# Side-chain substitutions in an antibody against a transglycosylase SLT domain protein

A surface that mixes polar and nonpolar groups poses two chemical problems: a binder must cover the greasy patches, and it must replace the hydrogen bonds that buried polar groups formerly made with water. The site considered here, on a transglycosylase SLT domain-containing protein, is such a surface, built from strands, a short loop and helices.

Target sequence: MKNVLLVGLLALTSSAIAQDCFEMAGRDYHIEPDLLRAISFRESSWRPDAMNVVSNESYAVGMMQIHSQNFSHLAQYGITPGNLYRDPCMNVYTGAYYLAIAFKRWGYSWRAVGAYNAGFRETEAQERKRQKYAQEIQAIYIGIKKNAPPE

Starting antibody Fv: VH: EVQLVESGGALVQPGRSLRLSCAASGFTFSIHSMHWVRQAPGKGLEWVSGIYQAEVRIGYADSVKGRFTISRDNAKNSLYLQVNSLRAEDTALYYCVKFPNYYSDSDDEDWLLSYWGQGTLVTVSS VL: DIVMTQFPLSLPVTPGEPASISCRSSQSVLYSDGNNLLDWYLQKPGQSPQLLIYLASNRASGVPDRFSGSGSGTDFTLKISRVEAEDVGVYYCMQNLIPRTFGQGTRLEIK

The predicted pose of the binder on its target:
Amino acid sequence: MKNVLLVGLLALTSSAIAQDCFEMAGRDYHIEPDLLRAISFRESSWRPDAMNVVSNESYAVGMMQIHSQNFSHLAQYGITPGNLYRDPCMNVYTGAYYLAIAFKRWGYSWRAVGAYNAGFRETEAQERKRQKYAQEIQAIYIGIKKNAPPE
Amino acid sequence: EVQLVESGGALVQPGRSLRLSCAASGFTFSIHSMHWVRQAPGKGLEWVSGIYQAEVRIGYADSVKGRFTISRDNAKNSLYLQVNSLRAEDTALYYCVKFPNYYSDSDDEDWLLSYWGQGTLVTVSS
Amino acid sequence: DIVMTQFPLSLPVTPGEPASISCRSSQSVLYSDGNNLLDWYLQKPGQSPQLLIYLASNRASGVPDRFSGSGSGTDFTLKISRVEAEDVGVYYCMQNLIPRTFGQGTRLEIK
């Protein structure tokens, strides 16, 4: 029996989520871990190997769908694009970093959560995109909280 | 000064293999996608393959899928193309290419520049 | 794959005269952000290709203002307002959606 291969495939899908990357990143960035889980579900369905290719120069990788436009900036901190794909915890931490920037700018608000997807440009079109994204994340977040054990 | 220097082109018989190399300098290699473009003698340009910054993202032209393998070594600033099962129609000058990237958040103008090497010639003839 | 078709394939021009090269794609190269992912390259005799125009209409660094690009969707044009001897070579359009494909080339010659 190829336990290592079968366990490795199952462990990649469940072990990365069960390793509490969201808990660790949430603790370090002062973000509720279930909010990070909600964003990751919307972005990748919690798939560490997710890749969304839009064009030759535009694609997003991993659990939090880190977009290729950010790769030059992230490389300055030693975060390589290959490791964003291969390392789910680094990917979650990087997503938490960008969400923390949004919270620093617009406070702990659903508008700031919307900025994770639609950025900070203040136009009517971008505000609608932020609102739509935030509503999607809020629904997922509420669903995650309903499944949590009662206090 | 930016340089892309290709090597490994040769005259070979059909069915043989070659390994093409490209040594890059003068820019930050690891943050750019890198590509091979070929040009048959007296003919136009054909994109062959590309490898992106997340190295698992790779593309091939239909004409070379299954026969060619692209790879990169960011520590050596090097791009490679393994060309197997060579055919007469693979005869071409092979360029190492960096295309412009107009979707980076960098304000460095290098992102909008395109770099091409001088090419390495592969000739497939009996 | 998106097929890029250029015309004319051969373009003899008298120095000082204008030139116009057309490029047509088999499907739209208009990206969701409103940009047309269409670039123009020049390959001078004995040289590697060099970028002239990116995103349909933007001149690359160092390209003289006698070169201009226009068009949208599937139909694009490169214009040279006054051809100079150094403009001789083969002009290629390339779409930068997925995968990259080039037109056949337009050979510009001085007659």

All structures and binding outcomes are predicted from modeled complexes, and none is measured. The prefixes H: and L: mark the antibody's heavy and light chains, each numbered sequentially, while target residues have no prefix. Each variant is made from, and compared with, the best design so far, called the incumbent.

## L:Tyr31→Phe

Modeling suggests that, upon L:Tyr31→Phe, the binder loses affinity. In CDR-L1, the tyrosine rests against Val54 and Ser55 and hydrogen-bonds to Ser58. Phenylalanine keeps the ring but lacks the hydroxyl. The variant has no reliable modeled pose, so whether that bond explains the loss is uncertain.

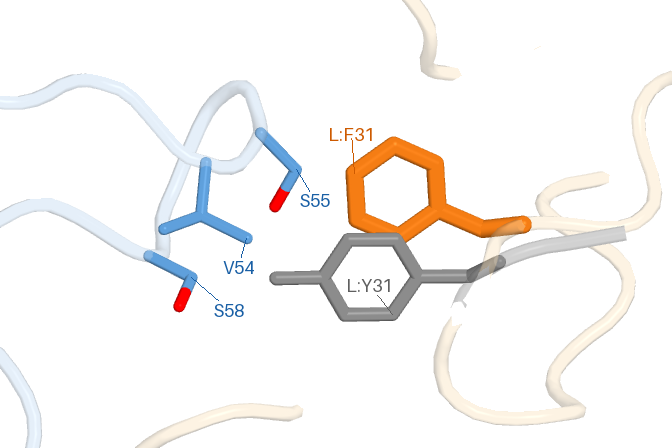
L:Tyr31→Phe beside Val54, Ser55 and Ser58, with the old side chain gray, the new one orange and target residues blue. Only one of the repeated predictions is pictured each time, with dashes for its possible hydrogen bonds; the text goes by what most predictions agree on, which may be fewer bonds.

## H:Tyr102→Ser and L:Leu97→Phe

For H:Tyr102→Ser with L:Leu97→Phe, the predicted call is greatly reduced binding. The CDR-H3 tyrosine has no lasting target contact, and the CDR-L3 leucine bonds to Asn56 through its backbone. The variant cannot be placed with confidence. Either substitution might disturb the shape of its loop, but their effects cannot be separated.

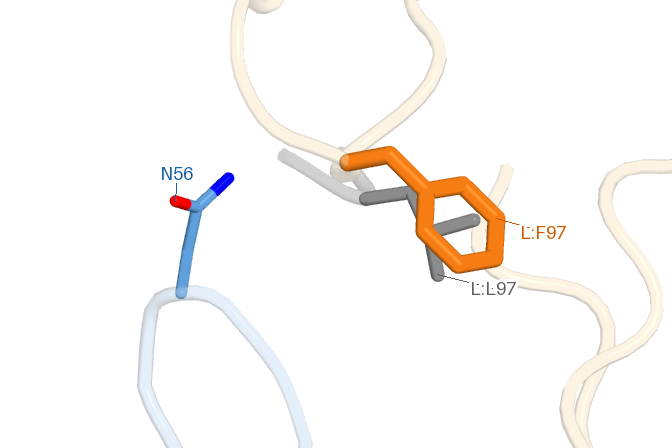
L:Leu97→Phe near Asn56.

## H:Tyr102→Trp

The H:Tyr102→Trp variant's computed affinity appears lower than the incumbent's. Its pose is uncertain, and since the tyrosine has no persistent contact to lose, the contacts offer no explanation.

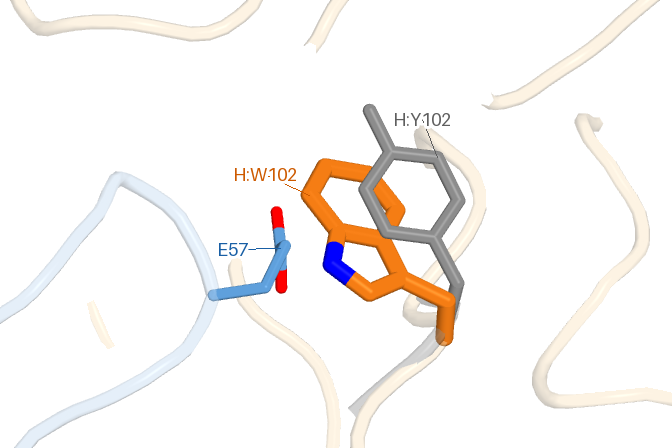
H:Tyr102→Trp shown with Glu57.

## L:Arg100→Ser

The model says that L:Arg100→Ser severely weakens the interface. This CDR-L3 arginine lies against Asn56 and forms a salt bridge with Glu57. Serine has neither its reach nor its charge, which probably explains why no convincing pose emerges.

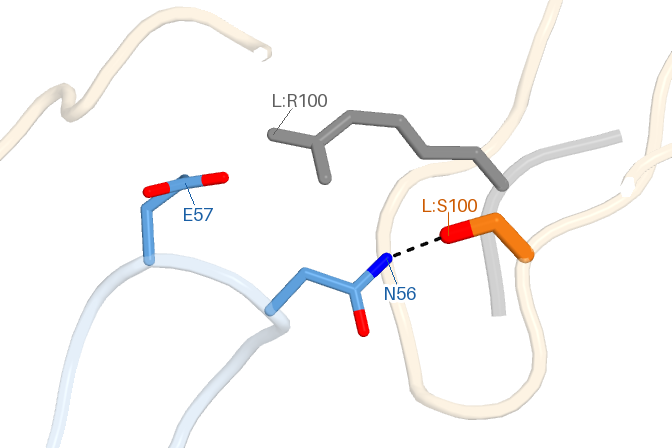
L:Arg100→Ser beside Asn56 and Glu57.

## H:Arg57→Ile

Against the incumbent, H:Arg57→Ile is predicted to give a much poorer binder. The CDR-H2 arginine packs against Met51, Val53, Asn56 and Tyr59 and hydrogen-bonds to the backbone of Ser55 and Asn56. Isoleucine is shorter and has no side-chain donor, and the variant finds no dependable pose. The position seems to need both length and a polar tip.

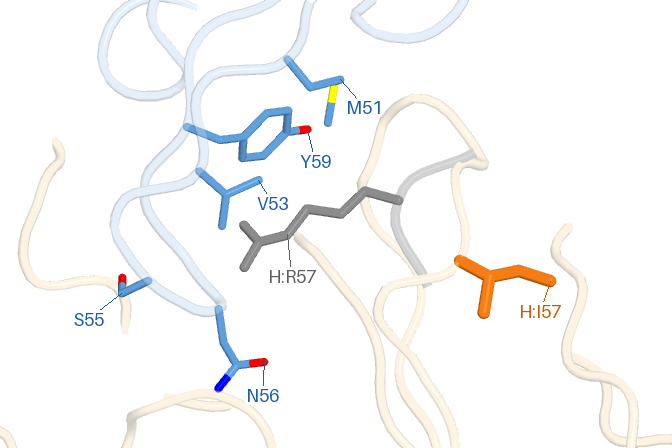
H:Arg57→Ile among Met51, Val53, Ser55, Asn56 and Tyr59.

## H:Tyr103→Trp and L:Arg100→Met

Modeling suggests that H:Tyr103→Trp with L:Arg100→Met costs the binder much of its affinity. The CDR-H3 tyrosine only grazes Ser55, Glu57 and Gln69. Methionine retains much of arginine's length but cannot form the salt bridge to Glu57. The pose is unresolved. Lost charge would fit the earlier serine result, although the tryptophan may also contribute.

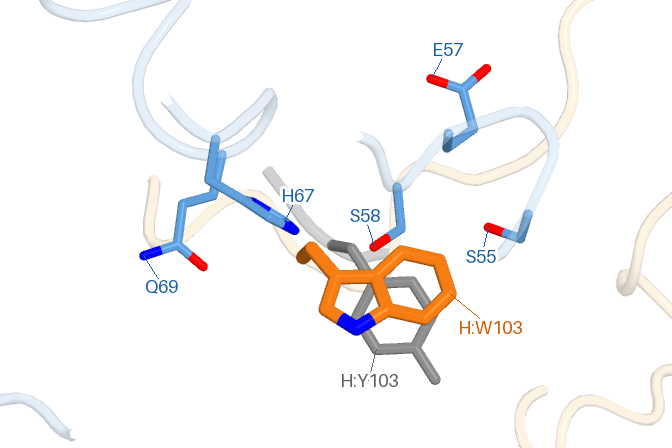
H:Tyr103→Trp with Ser55, Glu57, Ser58, His67 and Gln69.

## H:Pro100→Val and L:Ile98→Gly

For H:Pro100→Val with L:Ile98→Gly, the prediction is sharply reduced binding. The CDR-H3 proline just brushes Glu57, while the CDR-L3 isoleucine sits against Ser55 and Asn56. No trustworthy pose results. Removing proline and introducing glycine both free the backbone, so looser loops are a possible cause, but neither change is tested alone.

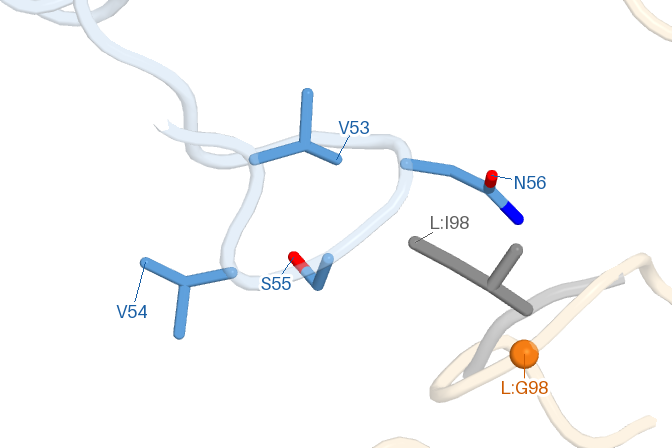
L:Ile98→Gly beside Val53, Val54, Ser55 and Asn56.

## H:Asp105→Pro

The H:Asp105→Pro variant's modeled affinity appears far below the incumbent's. This CDR-H3 aspartate packs against Gln69, and their backbones are hydrogen-bonded. Proline lacks an amide hydrogen and restricts the main chain, either of which could disrupt that pairing. The variant's own placement is uncertain.

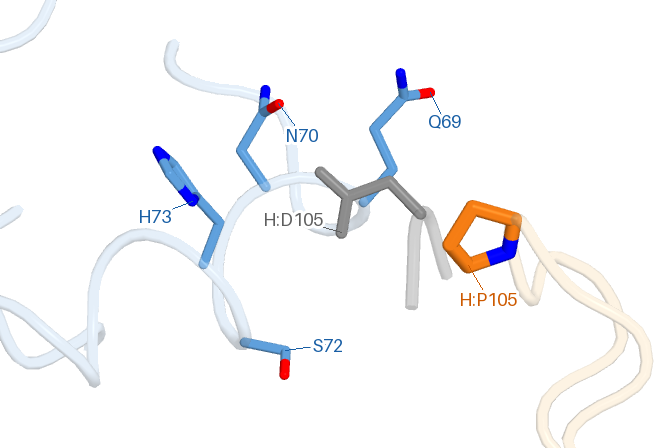
H:Asp105→Pro, overlaid on the incumbent's pose, with Gln69, Asn70, Ser72 and His73.

## L:Asn96→Arg

The model says that L:Asn96→Arg greatly weakens the interface. In CDR-L3, the asparagine hydrogen-bonds to Asn56 through both backbone and side chain. Arginine is probably too long to reproduce this close arrangement, and no credible pose is found. The starting design remains the incumbent.

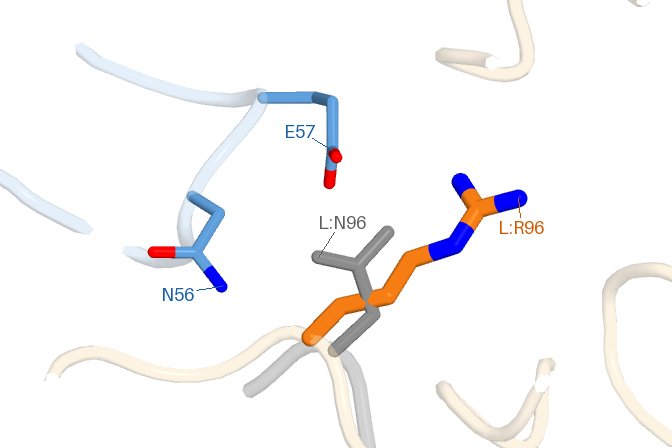
L:Asn96→Arg, overlaid on the incumbent's pose, beside Asn56 and Glu57.

## L:Tyr31→Leu and L:Asn96→Asp

Against the incumbent, L:Tyr31→Leu with L:Asn96→Asp is predicted to give a better binder. Leucine keeps the packing against Val54 but gives up the contacts with Ser55 and Ser58. Aspartate, nearly identical to asparagine in shape, preserves the backbone and side-chain bonds to Asn56.

The bond to Ser58 is thus dispensable in this combination. The contacts do not explain the gain, however, and neither substitution can be credited alone. Both are carried forward in the new incumbent.

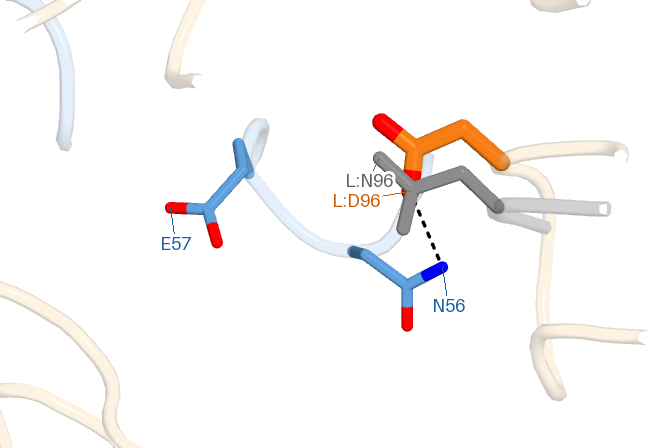
L:Asn96→Asp beside Asn56 and Glu57.

## H:Tyr52→Asp and H:Asp105→Gly

Modeling suggests a large loss of affinity upon H:Tyr52→Asp with H:Asp105→Gly. The CDR-H2 tyrosine hydrogen-bonds to Asn56 and packs against it and Tyr59, a surface that aspartate is too small to cover. Glycine removes the side chain that meets Gln69 and may loosen the backbone pairing there. The pose is unreliable, and either change could be responsible.

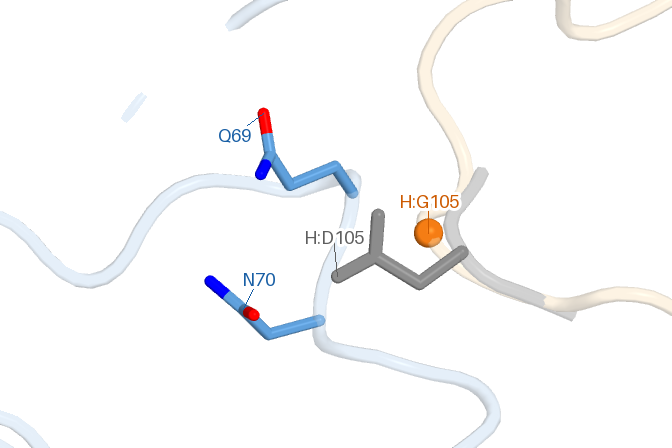
H:Asp105→Gly, overlaid on the incumbent's pose, near Gln69 and Asn70.

## L:Asp96→Glu

For L:Asp96→Glu, the predicted call is reduced binding. The backbone bond to Asn56 survives, but the side-chain bond disappears, as does the packing of L:Ile98 against Val53. Because the charge is unchanged, the extra methylene probably carries the carboxylate out of position.

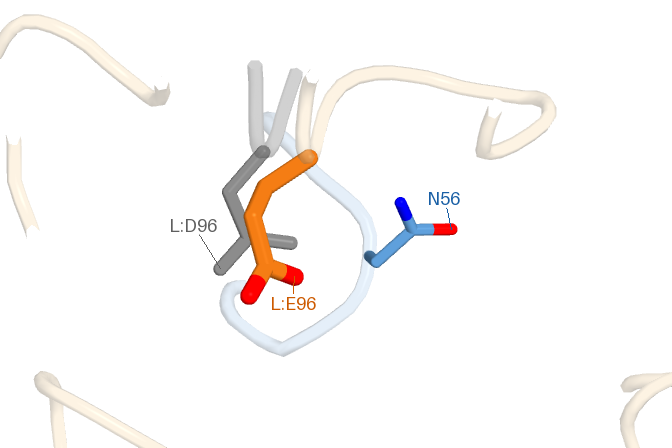
L:Asp96→Glu beside Asn56.

## H:Asn101→His

The H:Asn101→His variant's computed affinity appears lower than the incumbent's. In the incumbent, this CDR-H3 asparagine both touches Glu57 and hydrogen-bonds to it. Histidine keeps only the packing, and H:Tyr103 also loses contact with Glu57. The bulkier ring seems to fit less well around the carboxylate.

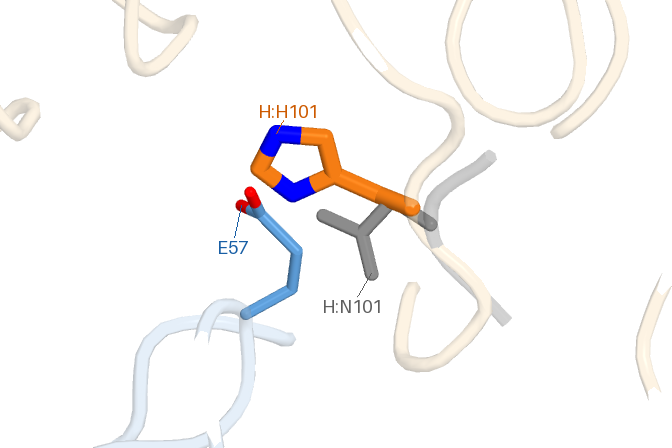
H:Asn101→His beside Glu57.

## L:Ser32→Phe

The model says that L:Ser32→Phe badly weakens the interface. This CDR-L1 serine makes no consistent contact with the target, and the variant yields no secure pose. A large ring might crowd the loop, but the contacts do not reveal the cause.

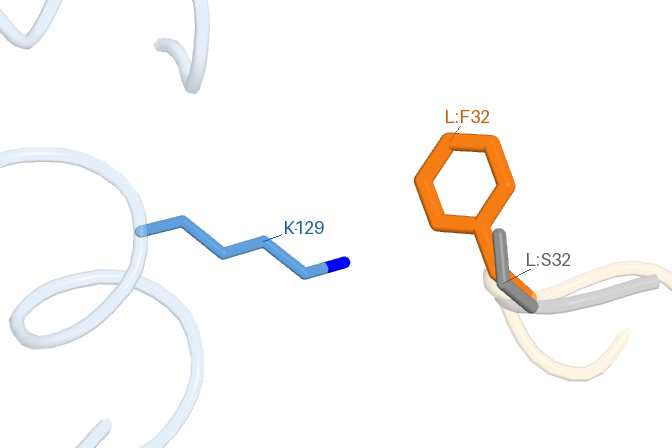
L:Ser32→Phe, overlaid on the incumbent's pose, shown with Lys129.

## L:Asp96→Val

Against the incumbent, L:Asp96→Val is predicted to leave a far poorer binder. Valine cannot replace aspartate's side-chain bond to Asn56, and the complex is no longer modeled with confidence. Together with the arginine and glutamate results, this suggests that the position needs a side chain both short and polar.

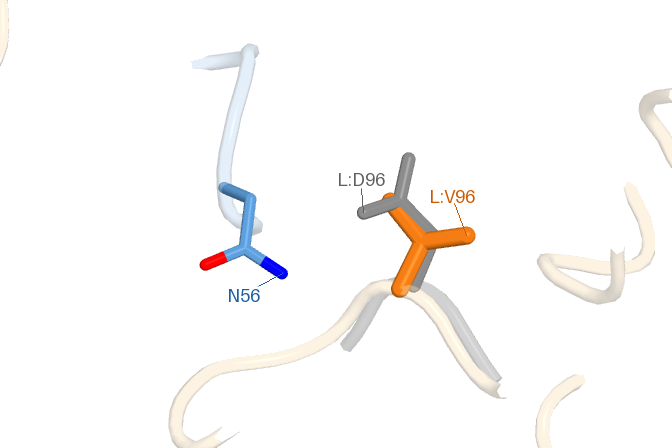
L:Asp96→Val, overlaid on the incumbent's pose, beside Asn56.

## L:Ile98→Lys

Modeling suggests that, upon L:Ile98→Lys, the binder gains affinity. Isoleucine packs against Val53, Ser55 and Asn56 in the incumbent. Lysine gives up this packing and bonds to Asn56 through its backbone, while neighboring L:Leu97 loses its own backbone bond to that residue. No salt bridge appears, so the gain may reflect a small loop rearrangement, though the contacts leave this open. The variant becomes the incumbent.

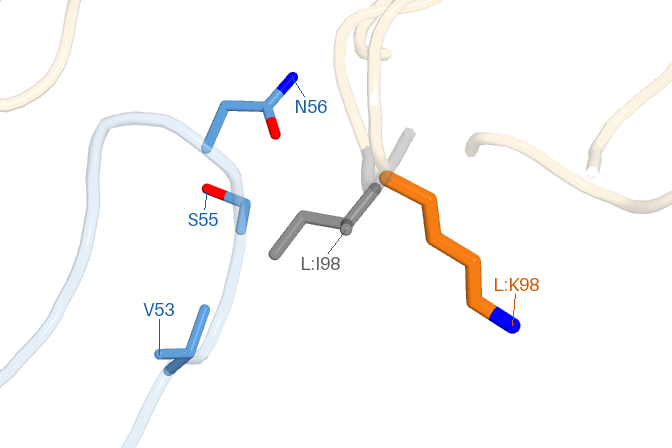
L:Ile98→Lys beside Val53, Ser55 and Asn56.

## H:Ala54→Val

For H:Ala54→Val, the prediction is enhanced binding. In the incumbent, this CDR-H2 alanine packs only against Tyr59, to which its backbone also bonds. Valine keeps both interactions and extends the packing to Met51, Val61, Pro81 and Tyr85. Its added methyl groups appear to fill a hydrophobic hollow between strand and helix residues. Next door, H:Glu55 regains the salt bridge to Arg86 seen in the starting design. The substitution is kept.

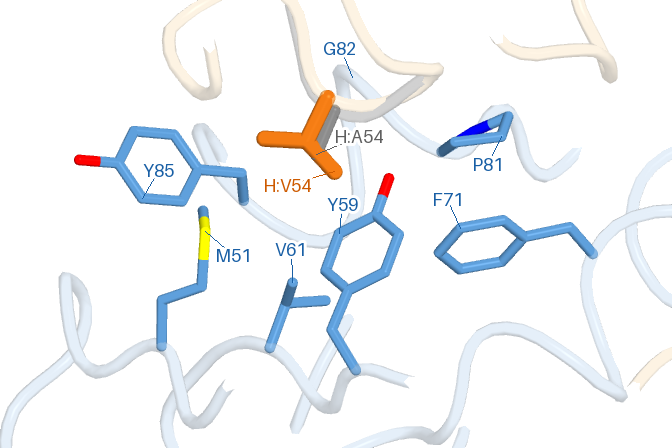
H:Ala54→Val among Met51, Tyr59, Val61, Phe71, Pro81, Gly82 and Tyr85.

## The resulting design

The best design overall combines L:Tyr31→Leu, L:Asn96→Asp, L:Ile98→Lys and H:Ala54→Val. It is predicted to bind far better than the starting antibody, and its interface is modeled with confidence.

Final sequence: VH: EVQLVESGGALVQPGRSLRLSCAASGFTFSIHSMHWVRQAPGKGLEWVSGIYQVEVRIGYADSVKGRFTISRDNAKNSLYLQVNSLRAEDTALYYCVKFPNYYSDSDDEDWLLSYWGQGTLVTVSS VL: DIVMTQFPLSLPVTPGEPASISCRSSQSVLLSDGNNLLDWYLQKPGQSPQLLIYLASNRASGVPDRFSGSGSGTDFTLKISRVEAEDVGVYYCMQDLKPRTFGQGTRLEIK

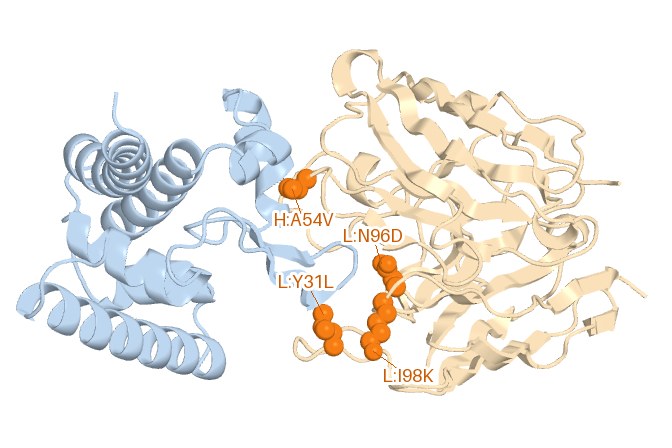
The whole final complex, with the target pale blue, the binder pale orange and side chains that differ from the start as orange spheres.

## What the predictions favor at this site

At the target's Asn56–Glu57 loop, the predictions favor closely fitted polar partners. Asn56 suits a short side chain at L:96, aspartate or asparagine, along with backbone bonding from CDR-L3. Glu57 suits the positive charge of L:Arg100 and a compact amide at H:101. Lysine is preferred to isoleucine at L:98, and leucine at L:31, tested only alongside L:Asp96, serves to cover Val54.

Around Tyr59, the predictions favor nonpolar packing supported by hydrogen bonds. Valine at H:54 fills the hydrophobic hollow, and H:Arg57 lies across the strands to bond with the loop backbone. The best design also retains the aromatic H:Tyr52, the salt bridge from H:Glu55 to Arg86, and the backbone pairing of H:Asp105 with Gln69.

The changes to avoid are removing either of those antibody arginines, placing a long or nonpolar side chain at L:96, and putting proline at H:105. Larger rings at H:101, H:102 and L:32 are also disfavored, even though the last two positions have no steady contact with the target.